# Substitutions in a nanobody against a bacterial UPF0033 domain-containing protein

The target is a bacterial UPF0033 domain-containing protein.

Target sequence: MVWNSDSHYSNTSSGNNATGHDLECDLRGLRCPMNWVRAKVWLETLPAGSVVRLRLDDARGARELPRAAEAEGYAVLDVVHDAKANEWQILLEK

Starting nanobody, numbered sequentially along the chain: QVQLVESGGGLAQAGGSLRLSCAASGRTLDRYIMAWFRQPPGKEREFVAAGVWSRDFTYYADSVKGRFTISRDNAKNTVYLQMNSLKPEDTAVYYCAADDLPRLDPRDGIDYWGQGTQVTVSS

Computed backbone of the complex, before any changes:
Amino acid sequence: MVWNSDSHYSNTSSGNNATGHDLECDLRGLRCPMNWVRAKVWLETLPAGSVVRLRLDDARGARELPRAAEAEGYAVLDVVHDAKANEWQILLEK
Amino acid sequence: QVQLVESGGGLAQAGGSLRLSCAASGRTLDRYIMAWFRQPPGKEREFVAAGVWSRDFTYYADSVKGRFTISRDNAKNTVYLQMNSLKPEDTAVYYCAADDLPRLDPRDGIDYWGQGTQVTVSS
Repeated sequence: MVWNSDSHYSNTSSGNNATGHDLECDLRGLRCPMNWVRAKVWLETLPAGSVVRLRLDDARGARELPRAAEAEGYAVLDVVHDAKANEWQILLEK
Repeated sequence: QVQLVESGGGLAQAGGSLRLSCAASGRTLDRYIMAWFRQPPGKEREFVAAGVWSRDFTYYADSVKGRFTISRDNAKNTVYLQMNSLKPEDTAVYYCAADDLPRLDPRDGIDYWGQGTQVTVSS
């Protein structure tokens, strides 16, 4: 699903990223564990096999969330720290 | 929009129990992730518990796991925090919070907060 401030699920006209359906959940502003709680609720609405990106600004959350996700059967594909943006991105597969 | 009103705070002895209530108005609770936070004296507000009744999970801070239970009564549109085996370190203002269930739109922070209710646990 395409996201952003004026986003809506686009048809397959995709041009906004990889597949045209980037699934992203912005968790910035939340601390551990509430960031994982929100992420988990969102992930449970998605089909199996969905590849998603979680955005965090909580360093503890960036360490703990991948472990919590793996414990629940999600595959952690990547963890990226963008130090300039003070942001972490976690790529998951459901 | 949802409005949240906490009640049930007060003075308890160590080892005792209290039940906090969070009455929601404006929307049904199944729209939200419902959570309890607390702010101990002189400290930052900290997470206590969360639940989503449309789904089979709850989540607790390690410091309260096994002692506190989050629950709800759909008929009353109310969330509870049952606090057992109270300790002096549980002394805090307790806040009910409602986070709108995630859509594909990004969100920052928790949307709705109650006014808080004081819990004081004496030794």

All structures and effects on binding are computed predictions, best read as plausible guesses and not as measurements.

## Valine 52 to isoleucine and aspartate 99 to asparagine

The first mutant changes the binder's valine 52 to isoleucine in CDR2 and aspartate 99 to asparagine in CDR3, and predicted affinity decreases sharply. Originally, Val52 rests against target Val41, while Asp99 touches target Met34 and forms a salt bridge with target Arg38. The mutant cannot be placed reliably. Losing the charge is a plausible cause, though the larger isoleucine may contribute. The starting design remains the current lead.

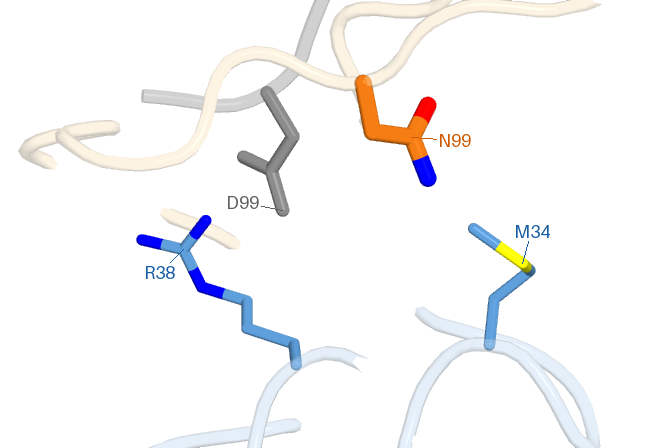
Aspartate 99 to asparagine beside target Met34 and Arg38, with the old side chain gray, the new one orange and target residues blue. Only one of the repeated predictions is pictured each time, with dashes for its possible hydrogen bonds; a bond that most other predictions lack is treated as absent in the text.

## Phenylalanine 57 to tyrosine

Changing phenylalanine 57 to tyrosine in CDR2 leaves predicted affinity about the same. The ring stays against target Lys40 but trades target Val41 for Glu44, to which it hydrogen bonds. Binder Leu104 also loses contact with target Trp42. The gains and losses may cancel, and the substitution is not kept.

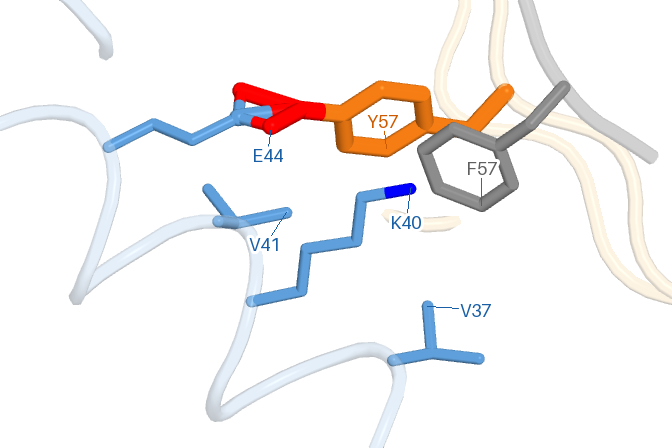
Phenylalanine 57 to tyrosine, with target Val37, Lys40, Val41 and Glu44.

## Proline 106 to threonine and aspartate 108 to glutamate

With proline 106 changed to threonine and aspartate 108 to glutamate, both in CDR3, predicted affinity increases. The contacts do not explain why. Pro106 lies against target Asp26, whereas Thr106 only grazes target Asp26 and Arg38, and either acid at binder position 108 hardly reaches the target. Removing proline may let the loop settle differently, but neither substitution is tested alone. This mutant becomes the current lead.

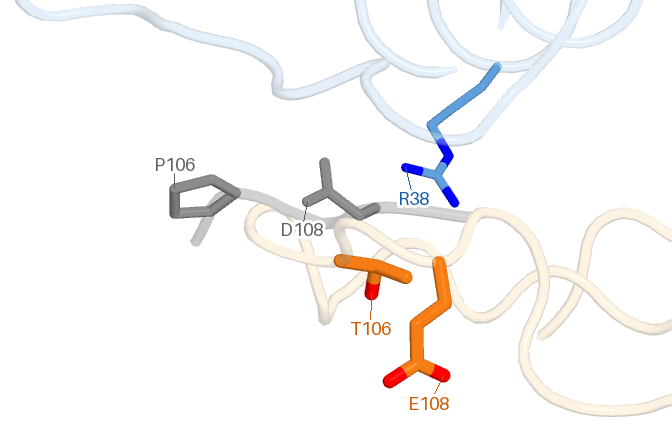
Proline 106 to threonine and aspartate 108 to glutamate near target Arg38, with the old binder laid onto the new pose.

## Isoleucine 33 to arginine and aspartate 99 to asparagine

Pairing isoleucine 33 to arginine in CDR1 with aspartate 99 to asparagine causes a large decrease in predicted affinity. In the current lead, Ile33 nestles among target Met34, Val37, Arg38 and Val41. The mutant has no dependable pose, but it would put a positive charge on this largely nonpolar patch while removing the acid that pairs with target Arg38. Either could be costly, and both are dropped.

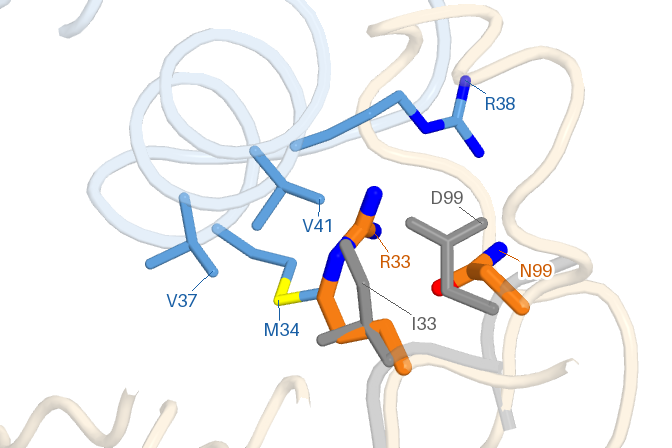
Isoleucine 33 to arginine and aspartate 99 to asparagine, laid onto the earlier pose beside target Met34, Val37, Arg38 and Val41.

## Phenylalanine 57 to tryptophan

Enlarging phenylalanine 57 to tryptophan makes no appreciable difference to predicted affinity. Binder Phe57 here leans on target Lys40, and the indole extends to target Val41 and Glu44 as well. The site seems to have room for a bigger ring without rewarding it, so phenylalanine stays.

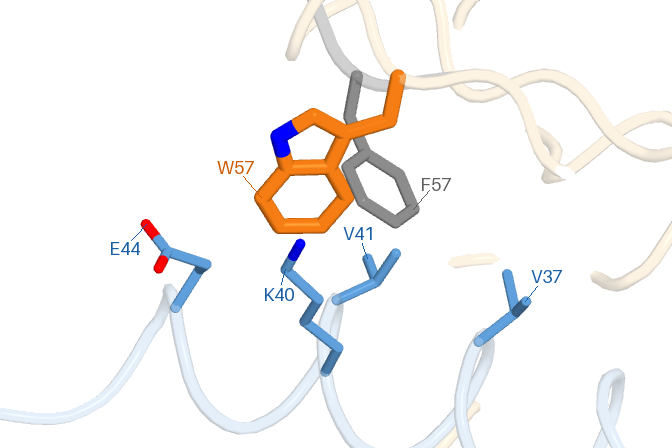
Phenylalanine 57 to tryptophan, with target Val37, Lys40, Val41 and Glu44.

## Tyrosine 59 to aspartate and glycine 109 to aspartate

This mutant changes tyrosine 59 to aspartate in CDR2 and glycine 109 to aspartate in CDR3. Predicted affinity decreases. Tyr59 covers target Pro33 and Val37, whereas Asp59 forms a salt bridge with target Lys40 but sits near the like charge of target Glu72. Asp109 loses the backbone hydrogen bond that glycine makes to target Arg38, and binder Ile33 leaves target Met34 and Val37. The new contacts apparently fail to repay these losses, and the current lead stands.

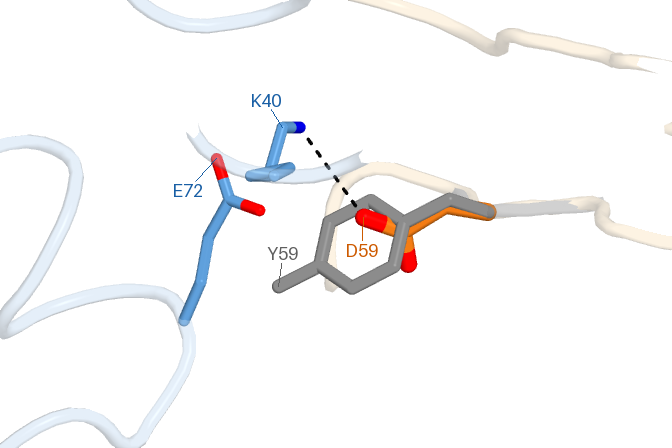
Tyrosine 59 to aspartate near target Lys40 and Glu72, with the old binder laid onto the new pose.

## Leucine 101 to isoleucine and leucine 104 to methionine

In CDR3, leucine 101 to isoleucine and leucine 104 to methionine together leave predicted affinity essentially unchanged. Ile101 meets target Val41 just as leucine does. Met104 engages more closely than Leu104, lying against target Arg38, Val41 and Trp42 and hydrogen bonding to Arg38 through its backbone. The closer fit brings no evident benefit, and neither substitution is carried forward.

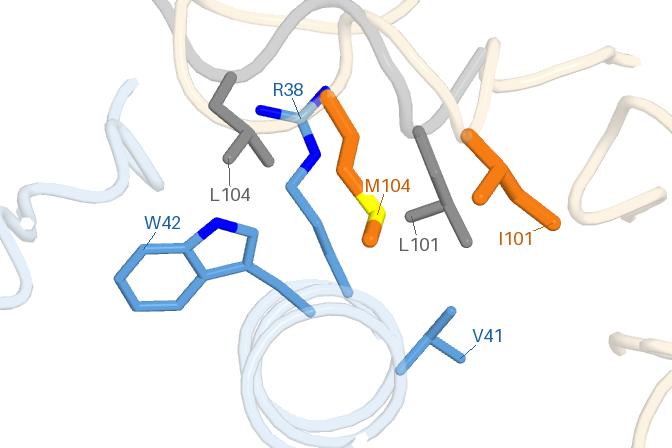
Leucine 101 to isoleucine and leucine 104 to methionine near target Arg38, Val41 and Trp42, with the old binder laid onto the new pose.

## Isoleucine 33 to phenylalanine and threonine 106 to asparagine

When isoleucine 33 changes to phenylalanine and threonine 106 to asparagine, predicted affinity decreases steeply. No trustworthy pose emerges. Binder Thr106 only brushes the target at this stage, while binder Ile33 fits against the target helix from Met34 to Val41. A rigid ring may be too bulky there, although an effect of asparagine on the loop cannot be excluded. The mutant is set aside.

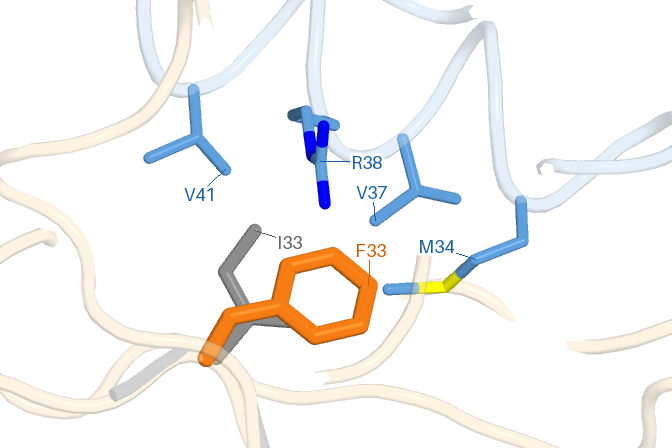
Isoleucine 33 to phenylalanine, laid onto the earlier pose beside target Met34, Val37, Arg38 and Val41.

## Threonine 28 to serine and proline 102 to alanine

Threonine 28 to serine in CDR1, combined with proline 102 to alanine in CDR3, increases predicted affinity. Neither position holds a steady target contact in either design, so the effect looks indirect. Binder Asp105 gains a backbone-to-backbone hydrogen bond with target Asp26, the binder's Thr106 backbone bonds to target Arg38, and binder Arg107 settles against target Asp26. Meanwhile, binder Val52 and Leu101 leave target Val41. Losing the proline may free CDR3 to rearrange, though the serine's share is unknown. This mutant is now the current lead.

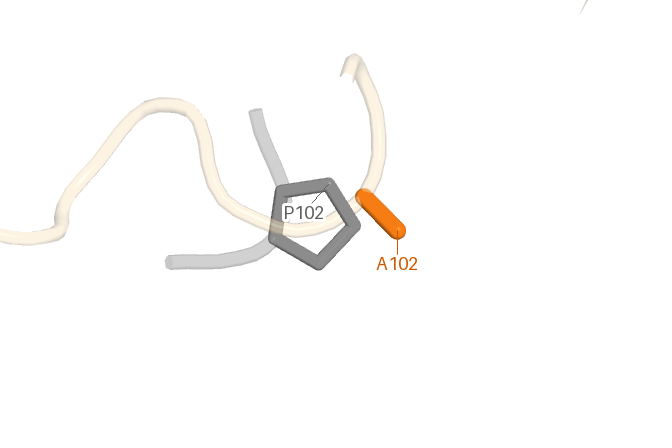
Proline 102 to alanine, with no target residue close enough to be drawn.

## Arginine 107 to proline and isoleucine 110 to tyrosine

Changing arginine 107 to proline and isoleucine 110 to tyrosine, both in CDR3, greatly decreases predicted affinity. Pro107 keeps contact with target Asp26 but not Arg28. Tyr110 gives up isoleucine's hold on target Met34 and only skims target Leu30. Binder Ile33 and Asp99 also lose Met34, suggesting that the new backbone hydrogen bonds along CDR3 cannot replace packing around this methionine. Neither substitution is kept.

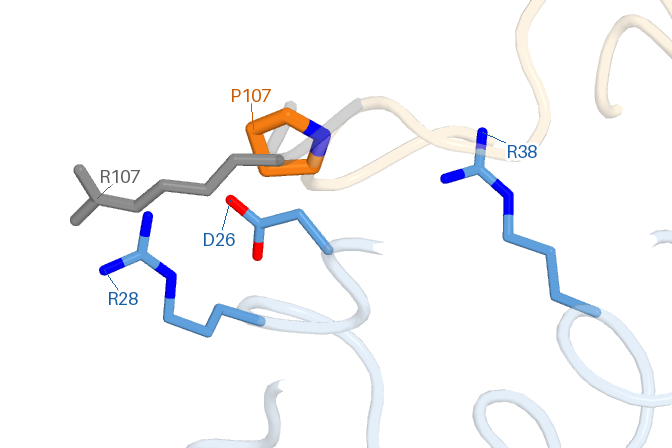
Arginine 107 to proline, with target Asp26, Arg28 and Arg38.

## Tyrosine 59 to threonine and aspartate 105 to glutamate

The mutant with tyrosine 59 changed to threonine and aspartate 105 to glutamate shows decreased predicted affinity. Tyr59 spans target Pro33, Trp36 and Val37, while the short threonine scarcely reaches Val37. In CDR3, Glu105 preserves the contact with target Cys25 and the backbone bond to target Asp26, and adds target Trp42. Loss of the ring is thus the likelier cause, consistent with the earlier Asp59 mutant, though neither isolates it. The current lead is retained.

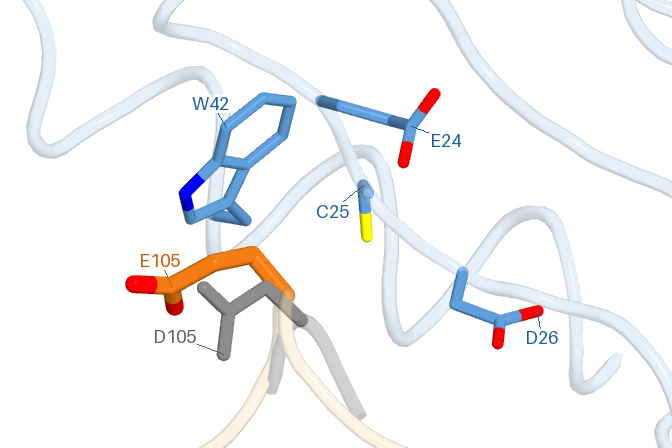
Aspartate 105 to glutamate, with target Glu24, Cys25, Asp26 and Trp42.

## Aspartate 99 to asparagine and isoleucine 110 to tyrosine

Combining aspartate 99 to asparagine with isoleucine 110 to tyrosine decreases predicted affinity by a wide margin. Neutral Asn99 loses the salt bridge to target Arg38, and Tyr110 leaves target Met34 for Leu30 and Arg38, hydrogen bonding to the latter. Binder Ile33 again comes away from target Met34 and Val37. As in the other Tyr110 mutant, added hydrogen bonds seem a poor exchange for nonpolar packing. Both substitutions are discarded.

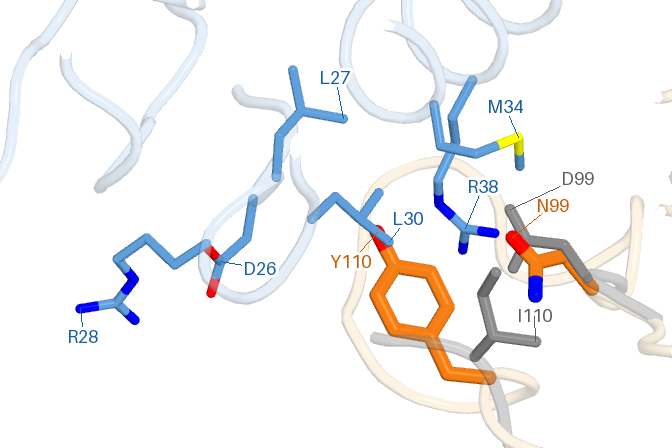
Aspartate 99 to asparagine and isoleucine 110 to tyrosine, with target residues including Leu30, Met34 and Arg38.

## Leucine 104 to glutamate

On its own, leucine 104 to glutamate increases predicted affinity. Leu104 lies against target Arg38, Val41 and Trp42, but Glu104 makes no lasting contact, and the pose shifts. Binder Ala35 now meets target Met34, binder Val52 returns to target Val41, and the binder's Asp100 backbone bonds to target Arg38. Some contacts go, including the bond between binder Asp105 and target Asp26. Glutamate's preference for water may encourage a better overall seating. The mutant takes over as the current lead.

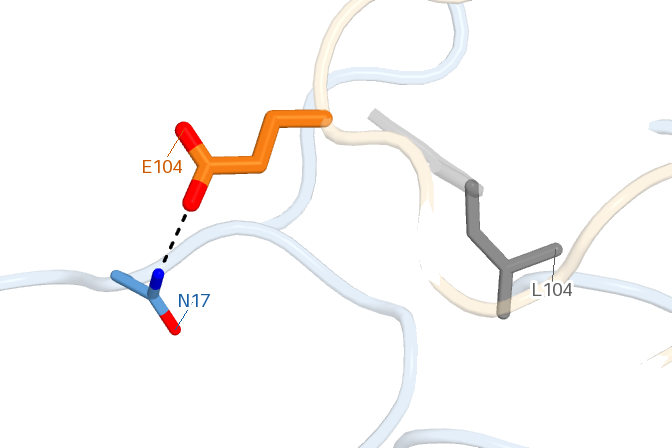
Leucine 104 to glutamate with target Asn17, the old binder laid onto the new pose.

## Phenylalanine 57 to tyrosine alongside Glu104

In this background, phenylalanine 57 to tyrosine again leaves predicted affinity level. The pose shifts and binder Leu101 picks up target Arg38, but both rings touch the same target residues, Lys40, Val41 and Glu44. The hydroxyl appears to add little, and the substitution is not adopted.

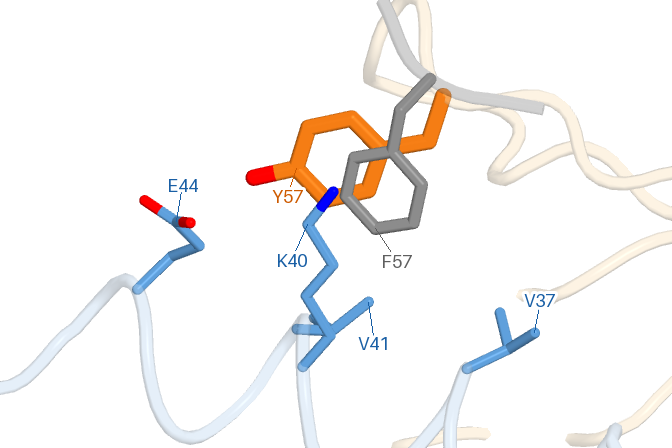
Phenylalanine 57 to tyrosine beside target Val37, Lys40, Val41 and Glu44.

## Leucine 29 to valine and phenylalanine 57 to tyrosine

With leucine 29 to valine in CDR1 accompanying phenylalanine 57 to tyrosine, predicted affinity holds steady. Binder position 29 has no consistent target contact with either side chain. Tyr57 hydrogen bonds to target Glu44 but leaves target Val41, and binder Tyr59 gains a hydrogen bond to target Lys40. Such bonds compete with water, which may explain their lack of effect. The current lead is unchanged.

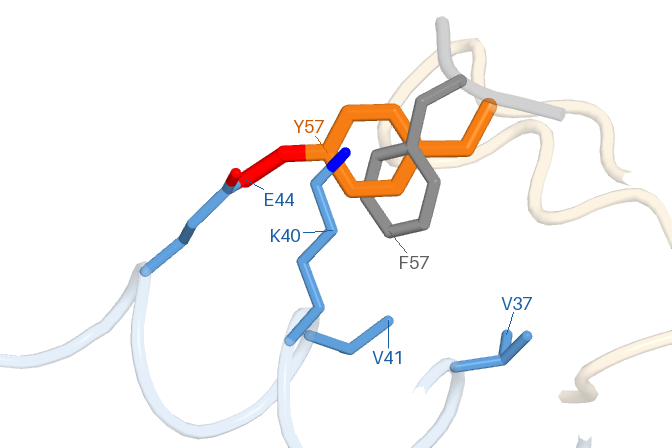
Phenylalanine 57 to tyrosine, shown with target Val37, Lys40, Val41 and Glu44.

## Tyrosine 32 to phenylalanine

Changing tyrosine 32 to phenylalanine in CDR1 is neutral for predicted affinity. Although next to binder Ile33, neither ring steadily engages the target, so removing the hydroxyl presumably costs the interface nothing. Tyrosine is retained.

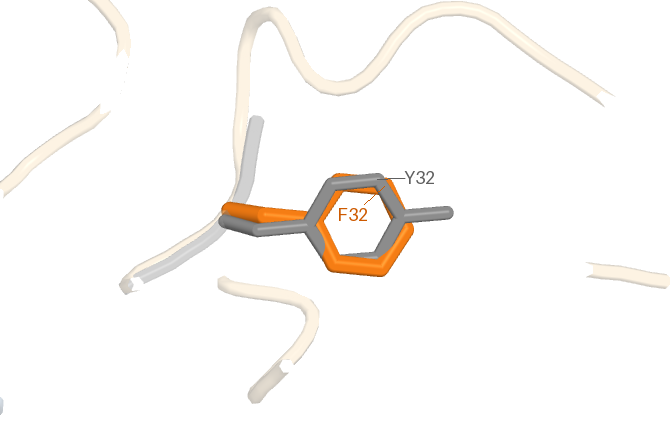
Tyrosine 32 to phenylalanine, with no target residue near enough to be drawn.

## Threonine 106 to isoleucine

Threonine 106 to isoleucine decreases predicted affinity. In the current lead, Thr106 hydrogen bonds to the backbone of target Asp26 and Arg28 and rests against target Leu30 and Arg38. Isoleucine keeps that packing and adds target Leu27, but loses the hydrogen bonds. The backbone bond between binder Arg107 and target Arg28 also disappears. Threonine's hydroxyl therefore seems to fasten this stretch of CDR3 to the target, and threonine stays.

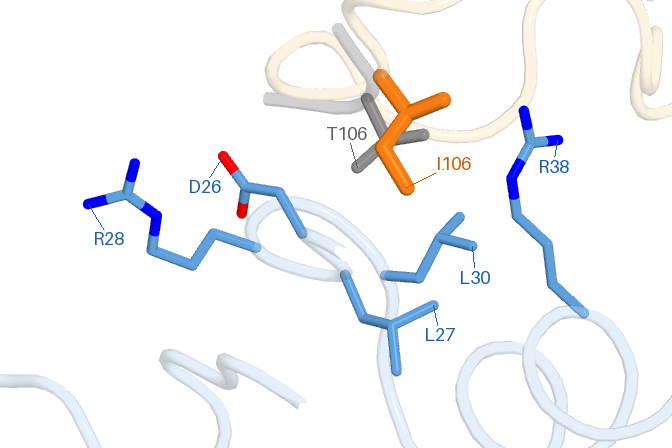
Threonine 106 to isoleucine, with target Asp26, Leu27, Arg28, Leu30 and Arg38.

## Arginine 103 to phenylalanine

After arginine 103 changes to phenylalanine in CDR3, predicted affinity decreases sharply. The contacts do not account for this: the backbone hydrogen bond to target Arg38 survives, a like charge near that residue is removed, and binder Leu101 gains contact with it. The loop may need a polar side chain here to hold its shape, but that is speculation. Arginine is kept.

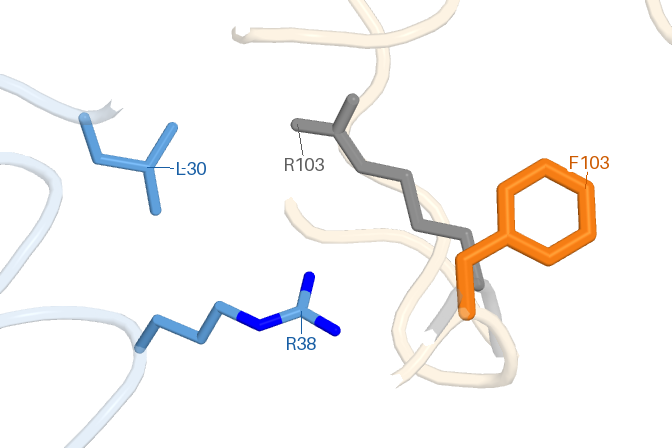
Arginine 103 to phenylalanine, with target Leu30 and Arg38.

## Leucine 29 to valine and arginine 55 to alanine

Leucine 29 to valine together with arginine 55 to alanine in CDR2 leaves predicted affinity about where it is. Val29, like leucine, makes no steady contact. Ala55 loses the salt bridge to target Glu44 and only grazes target Val41, while binder Phe57 gains target Val37. The bridge appears dispensable, perhaps because it is exposed to water. The mutant does not replace the current lead.

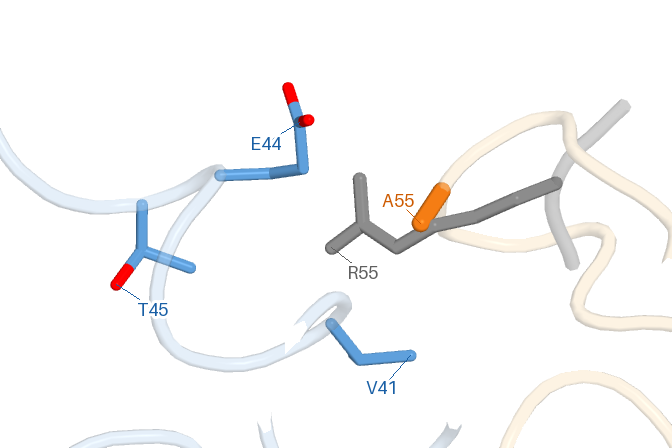
Arginine 55 to alanine, with target Val41, Glu44 and Thr45.

## The final design and what the predictions favor

The best design carries threonine 28 to serine, proline 102 to alanine, leucine 104 to glutamate, proline 106 to threonine and aspartate 108 to glutamate. Its predicted affinity is far higher than the starting nanobody's, and its interface is modelled with confidence.

Final sequence: QVQLVESGGGLAQAGGSLRLSCAASGRSLDRYIMAWFRQPPGKEREFVAAGVWSRDFTYYADSVKGRFTISRDNAKNTVYLQMNSLKPEDTAVYYCAADDLAREDTREGIDYWGQGTQVTVSS

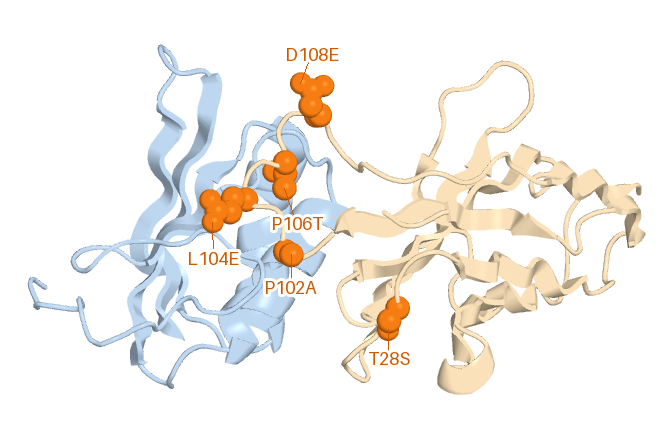
The whole final complex, with the target pale blue, the binder pale orange and side chains that differ from the start as orange spheres.

The predictions favor nonpolar cover over the target's helical face at Pro33, Met34, Trp36, Val37 and Val41. The binder supplies it through Ile33, Tyr59 and Ile110, supported by Ala35, Val52, Leu101 and framework Phe37 and Phe47. Aliphatic side chains appear preferred at binder positions 33 and 110, an aromatic ring at 59, and an acid at 99 to pair with target Arg38. Each of these preferences is inferred from double mutants.

In CDR3, the predictions favor a loop that offers its backbone to target Arg38 and bonds to the target backbone at Asp26 and Arg28. Single substitutions in the binder support arginine over phenylalanine at 103, glutamate over leucine at 104, and threonine over isoleucine at 106. Replacing the prolines at 102 and 106 accompanies gains, each time with another substitution.

Near target Lys40 and Glu44 the predictions are permissive: phenylalanine, tyrosine and tryptophan fare alike at binder position 57, and the salt bridge from binder Arg55 seems optional. They argue against bulk or charge at binder position 33, a small polar residue at 59, neutralizing 99, and tyrosine at 110, and more broadly against adding hydrogen bonds at the price of uncovering target Met34 and Val37.